The target is a bacterial response regulatory domain-containing protein.

Target sequence: MEKPIRILAVDDEESFTFFVKLNLESNTMHDFKILTANRGEEGLKMAKIYKPDLILLDVMMPDMSGAEVAEELLLDDRTKNIPIIFITALVKRDEVKNDSGTVGGREFMAKPVSKEELVKRIETTLHLNQG

Starting binder sequence: GDEEKFNALKKEEREIVKEFKKEVKKPPSKDRAKVLKELVKRVEELIKKFEKLKKKIEKQPDGGDEESKKNLKRIDIRIDFLYLLLYIVKSYLQ

Folding the sequences together gives this model.
Amino acid sequence: MEKPIRILAVDDEESFTFFVKLNLESNTMHDFKILTANRGEEGLKMAKIYKPDLILLDVMMPDMSGAEVAEELLLDDRTKNIPIIFITALVKRDEVKNDSGTVGGREFMAKPVSKEELVKRIETTLHLNQG
Amino acid sequence: GDEEKFNALKKEEREIVKEFKKEVKKPPSKDRAKVLKELVKRVEELIKKFEKLKKKIEKQPDGGDEESKKNLKRIDIRIDFLYLLLYIVKSYLQ
Repeated sequence: MEKPIRILAVDDEESFTFFVKLNLESNTMHDFKILTANRGEEGLKMAKIYKPDLILLDVMMPDMSGAEVAEELLLDDRTKNIPIIFITALVKRDEVKNDSGTVGGREFMAKPVSKEELVKRIETTLHLNQG
Repeated sequence: GDEEKFNALKKEEREIVKEFKKEVKKPPSKDRAKVLKELVKRVEELIKKFEKLKKKIEKQPDGGDEESKKNLKRIDIRIDFLYLLLYIVKSYLQ
């Protein structure tokens, strides 16, 4: 009945994008379909083609920063309204937790992230009812 | 003009990110810490420059048109990223 929720994970760590795909597509509450890209340029292409409902975006990739990717997404009518959650390996989780994972007014998650935290943050960002 | 200023600030941002990525590959040292402290200052200055540009655009007679609103959103994304970058760089300084 419900449409699948498409999530694009853009992160140069293949183990992380595999973790996201494995853990979200096994979810029984939501029908998640996960697209993965391991480079910023690839992620941009996929976002424009597939128009995901949400993008998980690495802060620092070898080819592009997360800010460069986010700006490019803003400039394209196909992608400008897709919500973005930034992801980083470099920030302590205690420093993040106090304000629902925001720094500088943007949502982010610090790696490592649990399956439960990942689902919860996606639900909040997409305003999904859980009941 | 404003677009040229925006592009110059983006170039500085890119240079800061590249230098940070290079420095964190090195083991901790006094030399690395010195470079990271300089990067903190550069990020802080860059935030101020983007904020100044934002205020300039907000005060223009056509500051409510679609192009200006888009440019303000572009600047907001950069400022948000720079605050995150600042936080990250500082975490390497203890």

All structures and binding outcomes described here were computed, not measured.

## Round 1: I77L+S91V

Both edits fell in the binder's third helix, where I77 rested on target A70 and L74, and S91 only grazed target L90. The pair outperformed the starting design in silico and became the reference. L77 lay against target A70 and E71, while the binder's new V91 reached target V91 and E95. Better nonpolar coverage may explain the gain, though neither edit was tested alone.

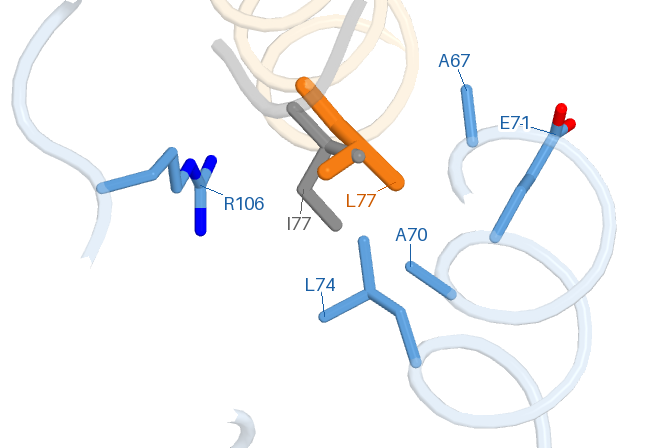
I77L beside target A70, E71 and L74, with the old side chain in gray, the new one in orange and target residues in blue. Throughout, dashed lines are the polar contacts of just the one model drawn; a bond that most other predictions lack is treated as absent in the text.

## Round 2: L77M+Y83H

Binder L77 had contacted target A70 and E71, and Y83, on the same helix, had brushed target V103 and G104. The variant ranked lower and was dropped. M77 kept A70 but exchanged E71 for target R106, and H83 settled against G104. Methionine may have suited this spot less well than leucine, but the histidine could equally have been responsible.

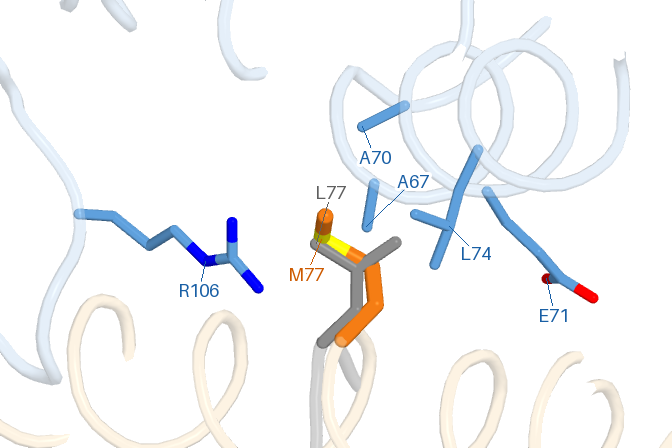
L77M near target A70, E71 and R106.

## Round 3: K56E+Y87I

K56, in the binder's second helix, had no persistent contact with the target. Binder Y87 lay on target V103 and hydrogen-bonded to the backbone of E95 and K97. The edits were predicted to be tolerated, without a gain, so the reference stood. E56 stayed off the interface, and I87 touched target V96 and V103. Nonpolar contact may have made up for the lost hydrogen bonds.

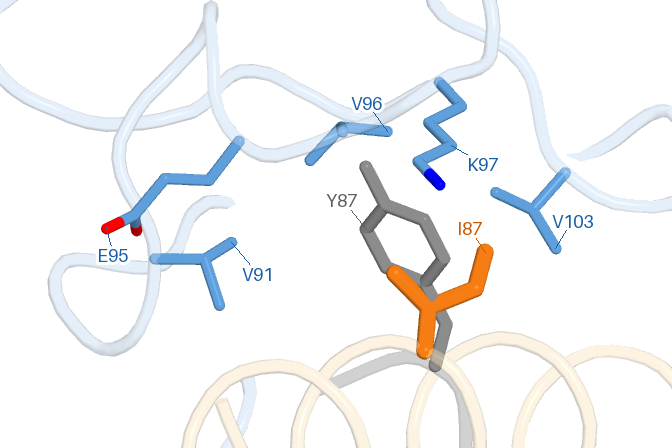
Y87I among target E95, V96, K97 and V103.

## Round 4: Q60S+Y83K+L84I

Binder Q60 sat in a loop without a lasting target contact, Y83 skimmed target V103 and G104, and L84 lay against target V103 and F108. Predicted binding was stronger, and all three edits were carried forward. S60 remained uninvolved and K83 rested on G104. I84 kept the leucine's partners and added target F86 and R106. A closer fit to these strand residues is a plausible reason, although the credit belongs to the combination.

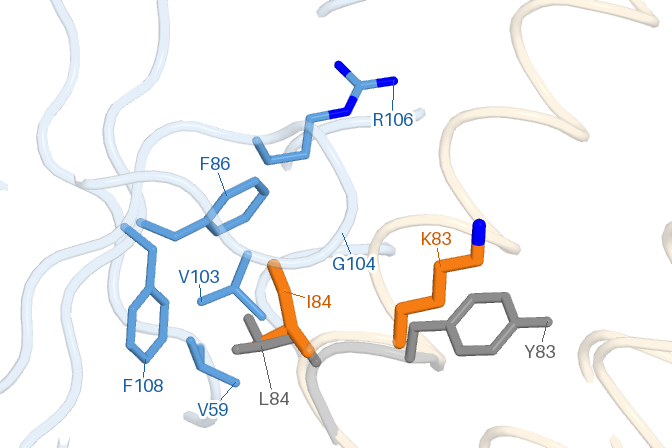
L84I and Y83K near target F86, V103, G104, R106 and F108.

## Round 5: V17L

V17, in the binder's first helix, leaned on M60 in a target loop. Lengthening it to leucine gave a predicted gain and a new reference. L17 still contacted M60. Elsewhere, binder F81 picked up target G66, while binder K21 lost a hydrogen bond to the backbone of target M61. The longer side chain probably covered the nonpolar methionine more fully.

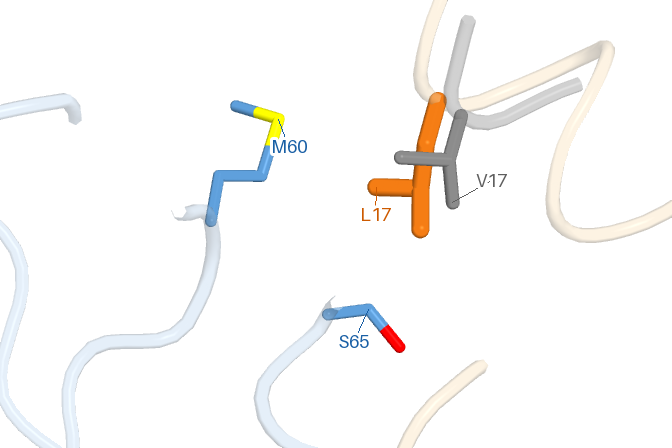
V17L beside target M60 and S65.

## Round 6: K73F+R78L+K83L

On the binder's third helix, K73 had made only glancing contact with target L74, and K83 had rested on target G104. R78 had lain along target A67 and E68 and formed a salt bridge with E71. The triple edit underperformed by a wide margin in silico and was discarded. The binder could not be placed reliably on the target, so no new contacts could be read. Removing three positive charges, including a partner of E71, may have weakened the match to this acidic surface.

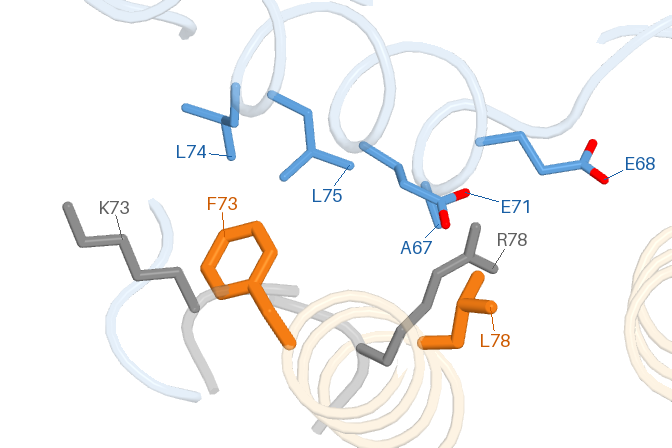
R78L and K73F with target A67, E68, E71, L74 and L75.

## Round 7: R74G+Q94L

Binder R74 formed a salt bridge with target E71 and lay against both it and L75. Q94, the binder's last residue, had no regular partner on the target. A large predicted loss followed, leaving the reference unchanged. G74 scarcely reached target E71 and L74, binder F6 lost its contact with E71, and L94 stayed clear of the target. The glycine was the likelier cause, since it removed a charge pair and tends to destabilize helices.

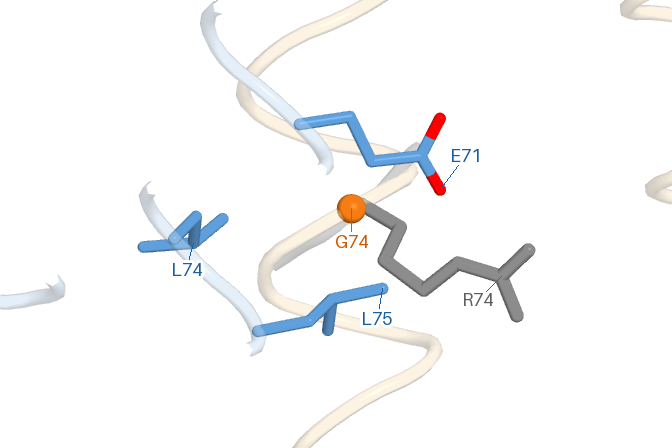
R74G opposite target E71, L74 and L75.

## Round 8: V91Y

Binder V91, near the end of the third helix, touched the target's own V91. With tyrosine there, the design ranked lower, and valine was retained. Y91 contacted target V91, K92 and E95, hydrogen-bonding to the K92 backbone and to E95. Binder Y87 gained target V91, but binder I84 lost target R106. The added contacts did not explain the result, though the bulky ring may have shifted the helix slightly.

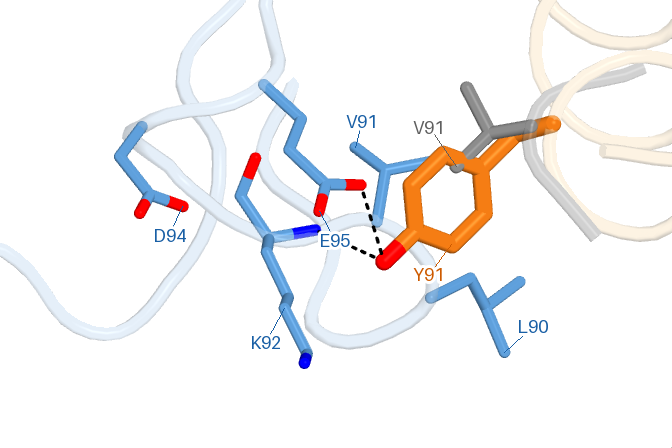
V91Y next to target V91, K92 and E95.

## Round 9: L77V+I84W

Binder L77 had sat against target A70 and E71, and I84 against target F86, V103, R106 and F108. Shrinking one and enlarging the other was predicted to be severely damaging, and neither edit was kept. V77 made only marginal contacts. W84 retained F108 but otherwise turned to target V59, T88 and L90. Binder D80 lost its salt bridge with target R106, and binder F81 lost target G66. Tryptophan may have displaced the helix while valine left a gap, but their effects could not be separated.

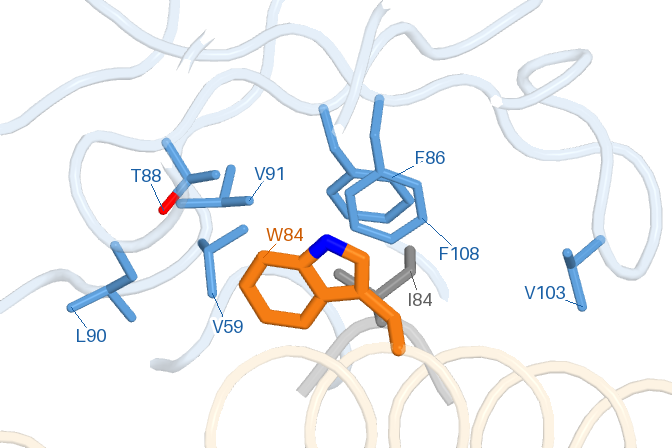
I84W among target V59, F86, T88, L90 and F108.

## Round 10: K10M

K10 reached from the binder's first helix to form a salt bridge with target E71. Predicted binding was far weaker with methionine, so the lysine stayed. M10 hardly met E71, and binder F81 lost contact with target G66. Because methionine is similar in length to lysine but uncharged, this single edit suggested that the positive charge mattered, even with binder R74 and R78 also available to E71.

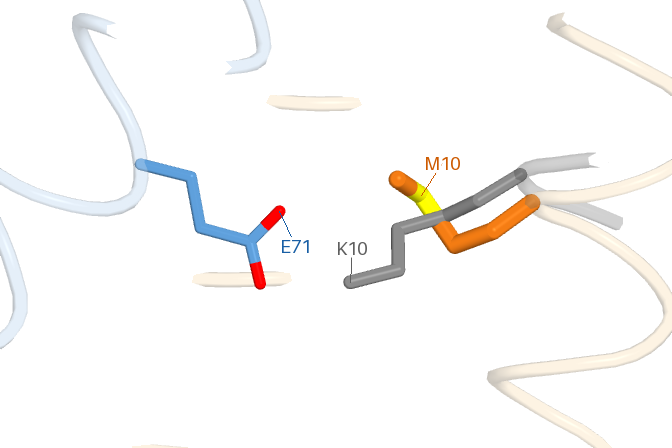
K10M facing target E71.

## Round 11: K73P

Binder K73, in the third helix, had only a faint contact with target L74. The proline variant ranked about level with the reference and was not adopted. P73 was just as peripheral. Binder L77 gained target L74, while binder K70 lost target L75. The lysine apparently contributed little, although proline usually strains a helix and the contacts did not show why it was tolerated.

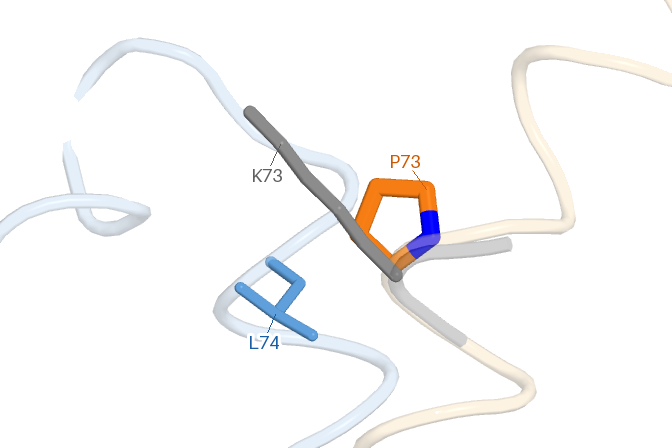
K73P near target L74.

## Round 12: L77R

Binder L77 lay against A70 and E71 on the target's helix. Arginine in its place produced a large predicted loss and was rejected. No dependable bound arrangement emerged. Despite the nearby glutamate, this position probably needed a nonpolar side chain: arginine would have put a bulky charged group over A70 and close to target R106.

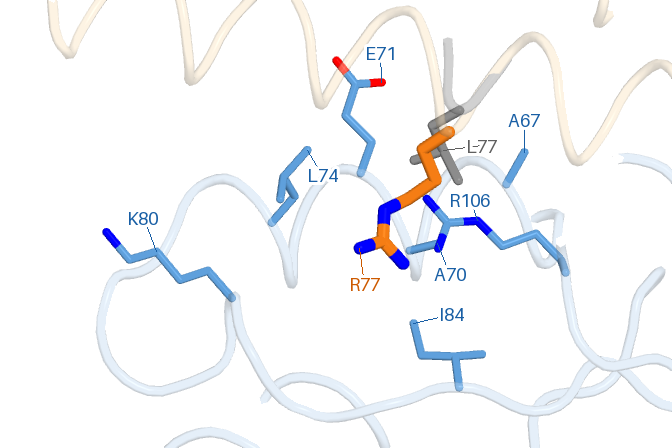
L77R with target A70, E71, L74 and R106.

## Round 13: K21R+F81M

K21, in the binder's first helix, touched target M60, and F81, in the third, covered target V59, G66 and A67. Together the edits were predicted to be advantageous, and the variant became the reference. R21 moved to target P62, while M81 kept V59 and A67 and reached target F86.

Farther along the helix, binder I88 gained target T88, and binder Y92 moved its backbone-directed hydrogen bond from target L90 to A89. Contact with target V91 passed from binder I88 and V91 to Y92. Flexible methionine may have let the helix seat better, though R21 could also have contributed.

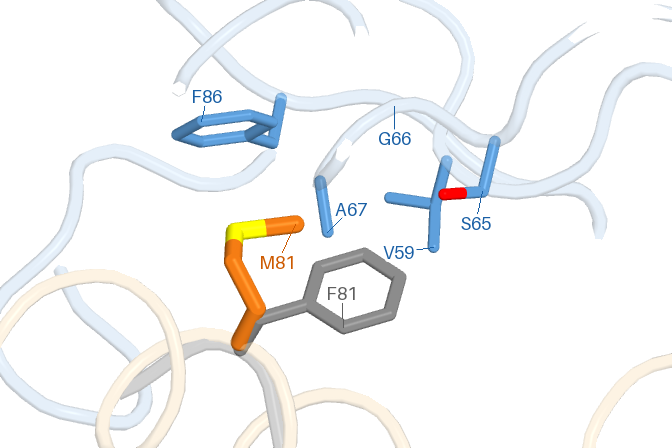
F81M among target V59, G66, A67 and F86.

## Round 14: P28D+R78Y

Binder P28 occupied a loop away from the target, whereas R78 contacted target A67 and E68 and paired with E71. Predicted binding was essentially unchanged, and the reference was kept. D28 made no lasting contact. Y78 lay against A67 and E71 and hydrogen-bonded to the latter. Binder E13 also gained a hydrogen bond to target S65, and binder M81 reached target G66. Position 78 seemed able to do without a charge when it still offered E71 a polar partner.

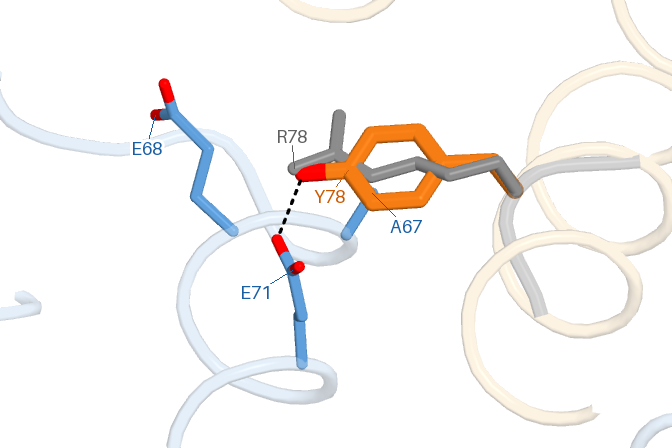
R78Y beside target A67, E68 and E71.

## Round 15: F6L+E13Y

In the binder's first helix, F6 rested against target E71 and E13 grazed target A67. This pair underperformed in silico and was set aside. Y13 made fuller contact with A67, but L6 no longer held on to the target. Binder R78 lost target E68, and binder Y92 lost its hydrogen bond to the target A89 backbone. Leucine may have been too short to replace the ring, though crowding by the tyrosine was also possible.

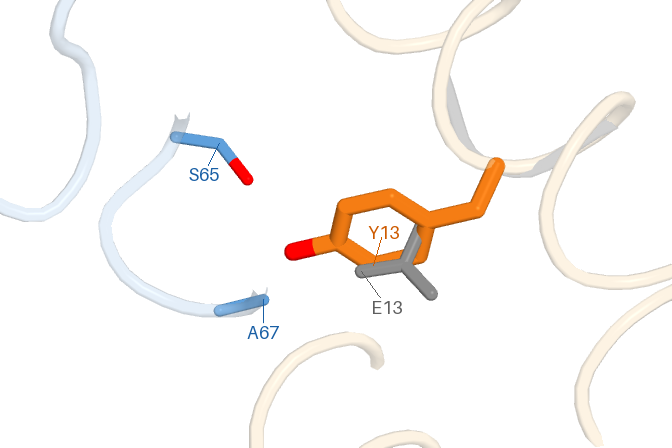
E13Y near target S65 and A67.

## Round 16: P28D

The loop edit at binder P28, which had no sustained target contact, was now made alone. It was neutral in silico and was not carried forward. D28 likewise stayed away from the target. This suggested that R78Y had been roughly neutral in round 14, rather than offset by the loop edit.

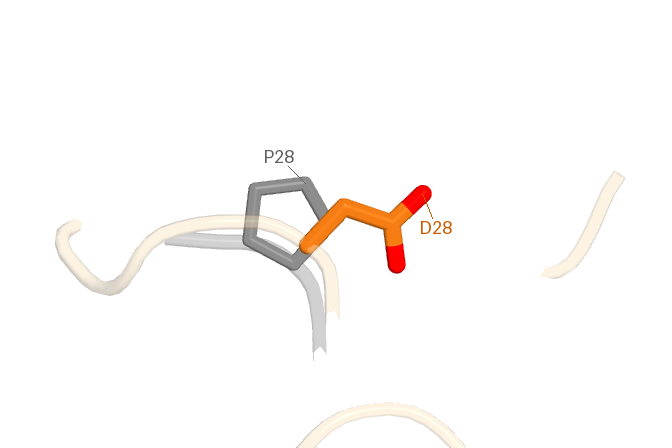
P28D, with no target residue close enough to be drawn.

## Round 17: M81L

Binder M81 touched target V59, A67 and F86. The design ranked far lower with leucine, and methionine was retained. L81 kept A67 and F86 but missed V59. Binder Y87 lost target V96, and binder Y92 traded its hydrogen bond to the target A89 backbone for one to V91 and gained contact with L90. Both phenylalanine and methionine had reached V59, so the shorter, branched leucine probably lacked the reach or shape for this site.

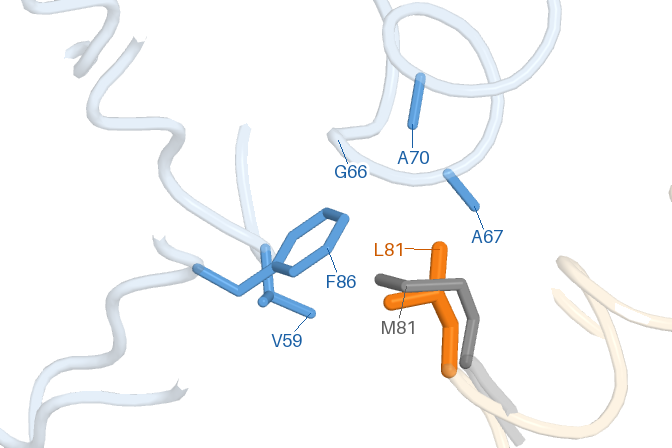
M81L among target V59, A67 and F86.

## The final design and what the target favored

The best design was the reference from round 13, carrying V17L+K21R+Q60S+L77..., more precisely V17L+K21R+Q60S+I77L+F81M+Y83K+L84I+S91V. It far outperformed the start in silico, with a confidently modelled interface.

Final binder sequence: GDEEKFNALKKEEREILKEFRKEVKKPPSKDRAKVLKELVKRVEELIKKFEKLKKKIEKSPDGGDEESKKNLKRIDLRIDMLKILLYIVKVYLQ

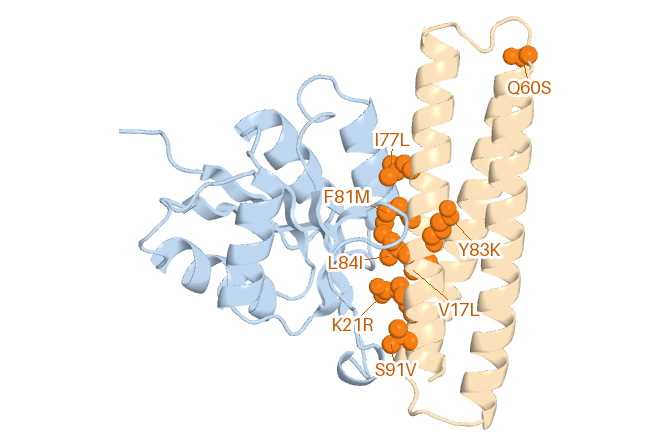
The final complex, with the target in pale blue, the binder in pale orange and side chains that differ from the start as orange spheres.

The predictions favored positive charge around the target's acidic helix. Binder K10, R74 and R78 paired with target E71, and R14 with E68, while F6 lay against E71. K10 had the clearest support, and R74 was probably important too. Position 78 also accepted a hydrogen-bonding tyrosine. Binder D80 supplied the opposite charge to target R106.

Beside these charges, the predictions favored closely fitted nonpolar side chains on the binder: leucine at 17 against target M60, leucine at 77 over A70, methionine at 81 reaching V59 and F86, and isoleucine at 84 against V103 and F108. Toward the helix end, Y87, I88, V91 and Y92 covered the target's loop around L90 and neighboring residues, with isoleucine also tolerated at 87. The preferred residues at 77, 81, 84 and 91 had all entered in combined edits, so their individual gains remained uncertain.

The predictions argued most directly against removing the charge at binder position 10, or placing arginine at 77, leucine at 81 or tyrosine at 91. Glycine at 74 and tryptophan at 84 were also suspect, on evidence from paired edits. Overall, fit and charge pairing appeared to matter more than added bulk or extra contacts.